Substitutions in a minibinder directed against CspF

The target was CspF, a cold shock-like protein from Escherichia coli. Its site comprised several strands, their adjoining loops and a short helical region. Nothing was measured experimentally: all structures and binding outcomes were computational predictions.

Target sequence: MSRKMTGIVKTFDGKSGKGLITPSDGRIDVQLHVSALNLRDAEEITTGLRVEFCRINGLRGPSAANVYLS

Starting minibinder, 91 residues: MIKIQINLLIRLKSGKLESLRSGYASSEEAKKKIRQEAKDFYLKYIDKIDTVFAMVIYYDEDEEDEYQYYAESGPYDAKDLKKFVKDFLDQ

The predicted pose of the binder on its target:
């Protein structure tokens, strides 16, 4: 299982289900897809929230898996 | 070892969300089970679905992050639901 990281939600568009997370370690923004969230977090997610996630390689660059609001 | 997890989040026409996050599956039997679980979940809501968001995540827990990957899928609206079924549920 990939190591957990933390970050801040930079953007999130509820219609498209897509956004960006800025990692706390200073690496480049990672893609956020709403399917990586559980139901409660998907209902509450918005710009500025702190998240925990696993970084994975996505088709369009780095992405977040298993995202949780912290 | 290689294992997979399936995540679905469905937005209903009412605006309500429903979600499924499977367990991790390594064996072919377990992979079939979680795909069937996802199919059953999708079919439960099929007449009420506005949009489906899906992600299948492949993990190799013995490898570093650069060897882990996923198949990203979605959003699927009503006109795209046949593709969602083909890509994820009829495997």
């Amino acid at each position: 299982m990939s190591r957990k990281m933390t970050g801040i939600v930079k953007t999130f568009d509820g219609k498209s289900g897509k956004g960006l997370i800025t990692p706390s370690d200073g690496r480049i923004d990672v893609q956020l897809h709403v399917s990586a969230l559980n139901l409660r977090d998907a209902e509450e997610i918005t710009t500025g929230l702190r998240v925990e996630f696993c970084r994975i390689n996505g088709l369009r660059g780095p992405s977040a898996a298993n995202v949780y609001l912290s | 070892m290689i294992k997979i997890q399936i995540n679905l989040l469905i937005r209903l026409k009412s605006g309500k969300l429903e979600s499924l996050r499977s367990g991790y599956a390594s064996s072919e039997e377990a992979k079939k089970k979680i795909r069937q679980e996802a199919k059953d979940f999708y079919l439960k809501y099929i007449d009420k679905i506005d949009t489906v968001f899906a992600m299948v995540i492949y993990y190799d827990e013995d490898e570093e992050d650069e060897y882990q990957y996923y198949a990203e899928s979605g959003p699927y609206d009503a006109k795209d639901l046949k593709k969602f079924v083909k890509d994820f549920l009829d495997q």

Each mutant was made from, and compared with, the best design so far, termed the incumbent. Its substitutions were carried forward only if it displaced that design.

1. Once the binder acquired serine 73 to threonine, the complex was predicted to be more stable, and this mutant became the incumbent. The starting design could not be placed reliably on CspF, whereas Thr73, in the fourth strand, rested against target His33. Threonine's extra methyl group and preference for strands may both have helped.

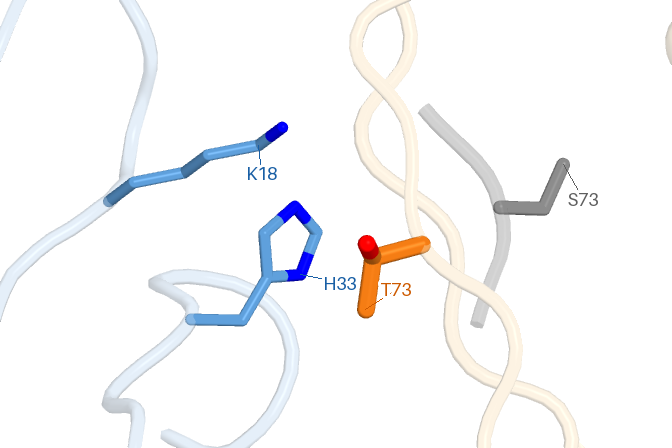
Serine 73 to threonine beside target Lys18 and His33, with the old side chain gray, the new one orange and target residues blue. Here and below, any dashes link polar atoms that lie close in one sampled model; the discussion ignores those that don't recur across predictions.

2. Changing tyrosine 67 to glutamate gave what was probably a worse binder in the model. The loop tyrosine had lain against target Arg55 and Asn57 and hydrogen-bonded to Arg55; glutamate kept only the Asn57 contact. Binder Phe53 also left target His33, so the cost may not have been purely local.

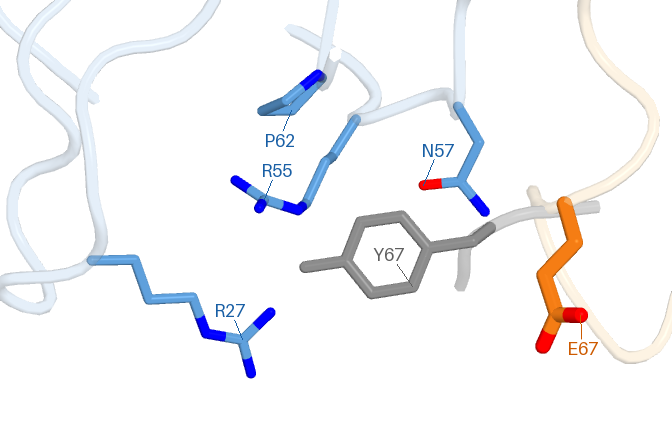
Tyrosine 67 to glutamate, with target Arg27, Arg55 and Asn57.

3. For arginine 11 to tyrosine, glutamate 18 to leucine and isoleucine 57 to methionine, the predicted verdict was greatly worsened binding, with no dependable placement on the target. Arg11, in the first strand, had hydrogen-bonded to the backbone of target Gly14, while the other two residues had only grazed CspF. Losing the arginine was thus a plausible but unisolated cause.

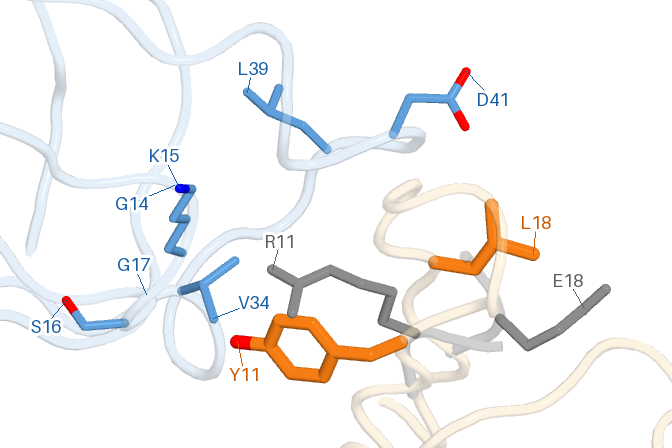
Arginine 11 to tyrosine and glutamate 18 to leucine, with target Gly14, Lys15 and Leu39.

4. With glycine 74 to aspartate, the modelled binder appeared to bind about as tightly. The fourth-strand glycine had brushed target Lys18 and His33, whereas aspartate formed a salt bridge with target Arg60. Hydrogen bonds lost from binder Arg21 and Tyr24 may have offset that gain.

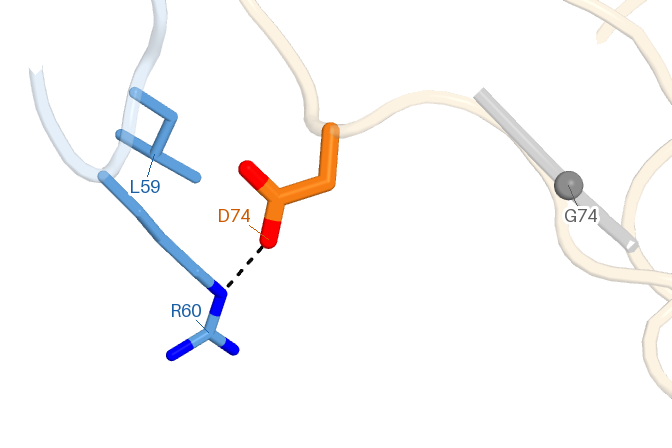
Glycine 74 to aspartate near target Leu59 and Arg60, with the old binder laid onto the new pose.

5. The mutant combining arginine 21 to leucine, alanine 54 to serine and glutamate 66 to tyrosine was predicted to be an equivalent binder. Position 21, in the second strand, exchanged hydrogen bonds to target Ala36, Leu37 and Tyr68 for packing against Asn38. Position 54 remained peripheral, and loop position 66 lost its salt bridge to target Arg27. New contacts from binder Asn7 and Pro75 perhaps compensated.

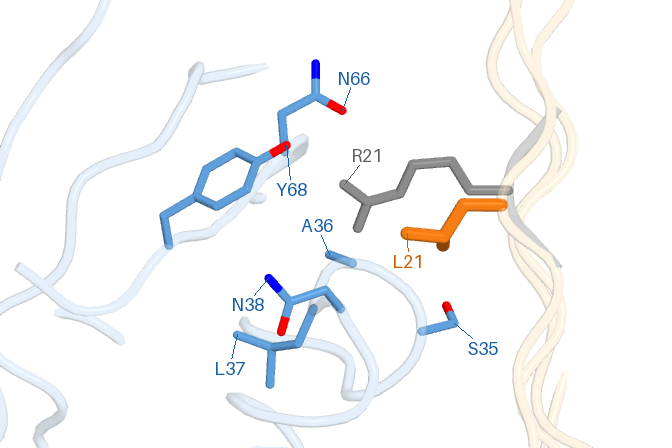
Arginine 21 to leucine, with target Ala36, Leu37, Asn38 and Tyr68.

6. When the binder acquired tyrosine 59 to phenylalanine, the complex was expected to remain about as stable. This third-strand residue gave up packing against target Met1 and merely skimmed Ser2, suggesting that neither its hydroxyl nor that contact mattered much.

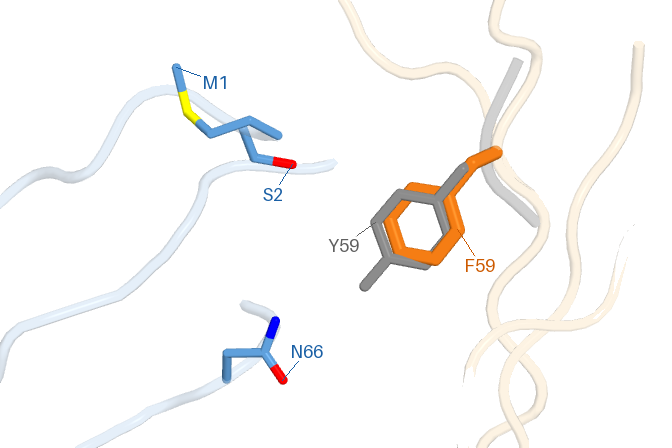
Tyrosine 59 to phenylalanine, with target Met1, Ser2 and Asn66.

7. Methionine 55 to threonine was computed to be a probable loss for binding. The third-strand methionine had reached target His33 and Ala36; the shorter threonine kept His33 and hydrogen-bonded to Ser35, but lost Ala36. That loss, together with the broken bond between binder Arg11 and target Gly14, may have outweighed the new hydrogen bond.

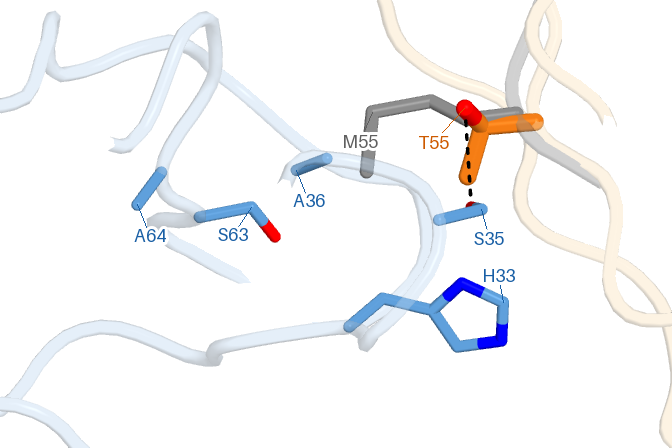
Methionine 55 to threonine, with target His33, Ser35 and Ala36.

8. For serine 19 to glycine, methionine 55 to glutamate and tyrosine 67 to glutamate, the verdict was slightly improved predicted binding, and all three entered the incumbent. Gly19 retained little of serine's contact with target Leu39. Glu55 kept target Ala36 and traded His33 for Ser35. Glu67 replaced tyrosine's contacts with a salt bridge to target Arg55 and a backbone hydrogen bond to Asn57. It had formed neither in mutant 2, so its effect seemed to depend on context, and no single substitution could be credited.

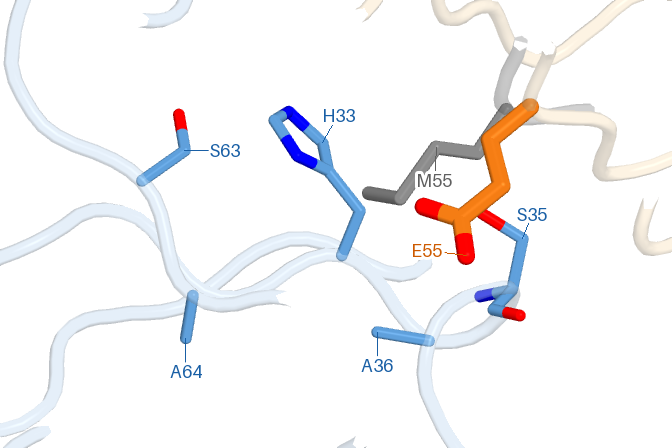
Methionine 55 to glutamate, with target His33, Ser35 and Ala36.

9. With proline 75 to threonine, the binder was predicted to bind far more tightly, and it became the incumbent. The fourth-strand proline had leaned on target Lys18. Threonine instead sat against target Ser16 and hydrogen-bonded to its backbone and to His33, while binder Phe53 gained contact with both residues. Unlike proline, threonine can donate hydrogen bonds, which probably suited this polar patch.

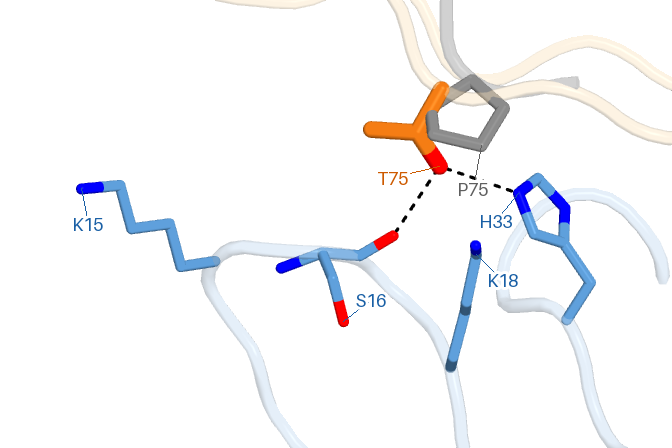
Proline 75 to threonine, with target Ser16, Lys18 and His33.

10. The phenylalanine 53 to methionine mutant was predicted to be a severely impaired binder. From the third strand, the ring had covered target Ser16, Gly17, His33 and Val34, of which methionine reached only Val34. A narrow, flexible side chain apparently could not replace the broad aromatic face.

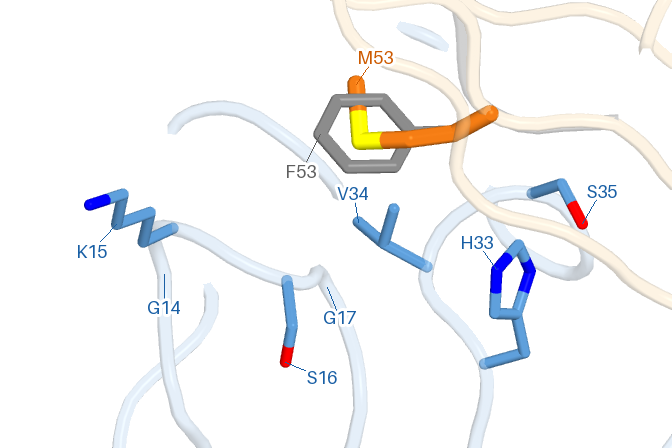
Phenylalanine 53 to methionine, with target Ser16, Gly17, His33 and Val34.

11. Given glutamine 68 to tryptophan, the complex was computed to be about as stable as before. Neither residue engaged the target consistently from this loop position. Binder Glu66 exchanged its salt bridges to target Arg27 and Arg55 for one to Arg3, without evident cost.

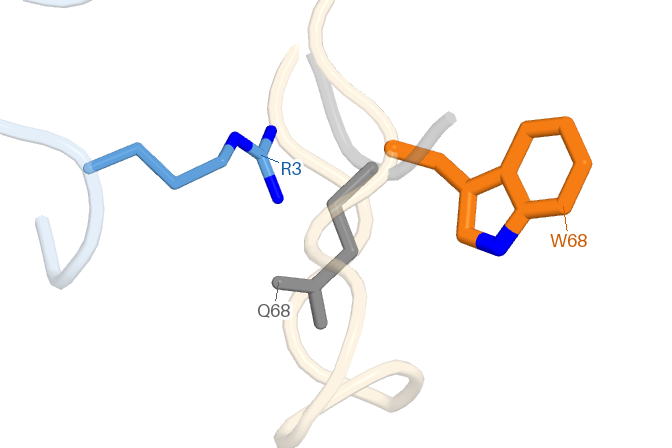
Glutamine 68 to tryptophan, with target Arg3.

12. Aspartate 65 to glutamine was, by prediction, probably a neutral change. The loop aspartate had no persistent partner on the target, and glutamine only grazed target Ser2, so the negative charge seemed dispensable.

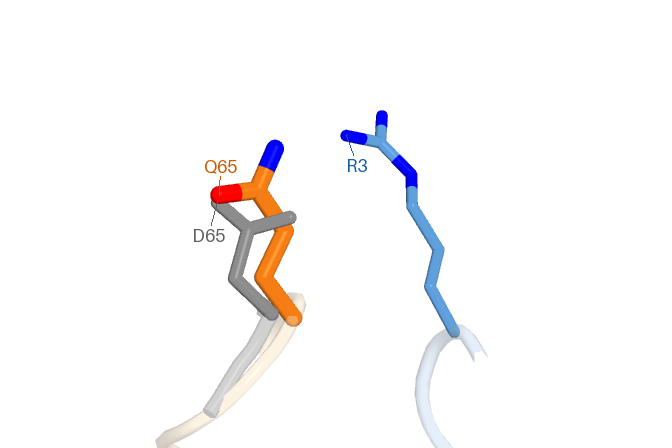
Aspartate 65 to glutamine, with target Arg3.

13. For arginine 21 to glutamine, the computed verdict was worsened binding. Glutamine stayed against target Asn38 but lost arginine's hydrogen bonds to the backbone of Ser35 and Leu37. The long side chain and its guanidinium donors probably mattered in this incumbent, although leucine had been tolerated in mutant 5, on an earlier design and alongside other substitutions.

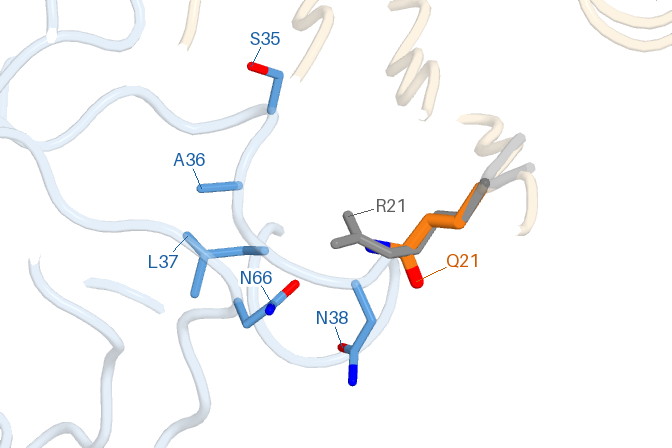
Arginine 21 to glutamine, with target Ser35, Leu37 and Asn38.

14. With arginine 11 to threonine, arginine 21 to isoleucine and glutamate 66 to leucine, the binder was predicted to bind far less tightly and could no longer be positioned with confidence. Arg11 had hydrogen-bonded to the target backbone at Gly14 and Lys15, and Arg21 at Ser35 and Leu37, while Glu66 had paired with target Arg27 and Arg55. Their contributions could not be separated, although mutant 3 had also lacked Arg11.

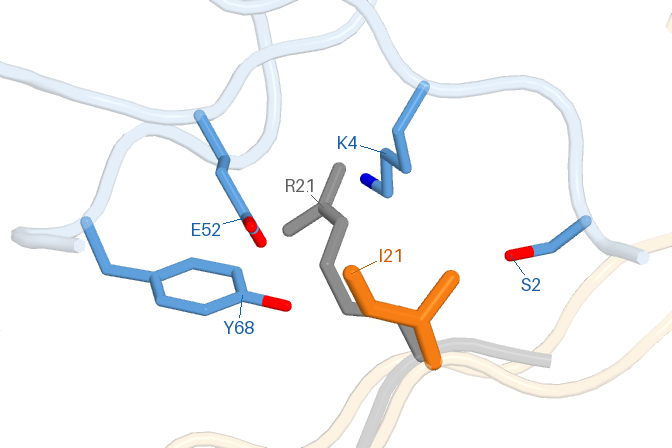
Arginine 21 to isoleucine near target Ser2, Lys4, Glu52 and Tyr68, with the old binder laid onto the new pose.

15. The glutamate 66 to aspartate mutant was an equivalent binder in the predictions. The shorter residue lost the salt bridges to target Arg27 and Arg55 but kept its backbone hydrogen bond to Asn57. As in mutant 11, those bridges seemed to add little.

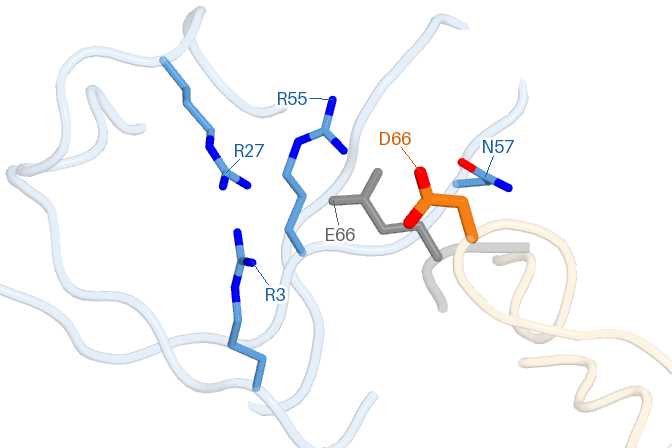
Glutamate 66 to aspartate, with target Arg27, Arg55 and Asn57.

The best design overall was mutant 9, which carried Gly19, Glu55, Glu67, Thr73 and Thr75. Its interface was modelled with confidence, and its predicted binding was far better than that of the starting design.

Final sequence: MIKIQINLLIRLKSGKLEGLRSGYASSEEAKKKIRQEAKDFYLKYIDKIDTVFAEVIYYDEDEEDEEQYYAETGTYDAKDLKKFVKDFLDQ

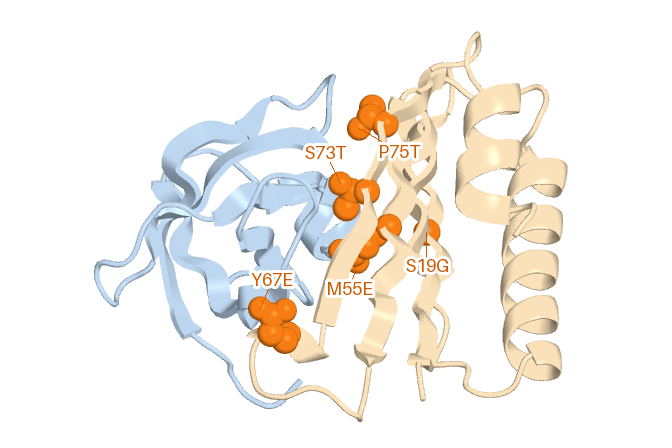
The final complex, with the target pale blue, the binder pale orange and side chains that differ from the start as orange spheres.

The predictions favored a binder that surrounded target Ser16 and His33, with an aromatic ring at binder position 53 and threonines at 73 for packing and 75 for hydrogen bonding. Each preference was supported by a single substitution. They also favored arginines that reached the target backbone from positions 11 and 21, although Arg11 was never changed alone and the value of Arg21 may have depended on context. At position 55, the better designs had a side chain long enough to reach target Ala36.

Other contacts in the final model went untested: binder Leu9 and Leu17 packed against target Leu39 and Ala42, and binder Tyr69 and Ala71 paired backbone to backbone with target Asn57. Binder positions 59, 65, 66, 68 and 74 tolerated the single substitutions tried, and gaining or losing a salt bridge was a poor guide to outcome. The predictions argued against removing the ring at 53, shortening 55 to threonine, keeping proline at 75, introducing Glu67 on its own, or stripping several polar anchors at once.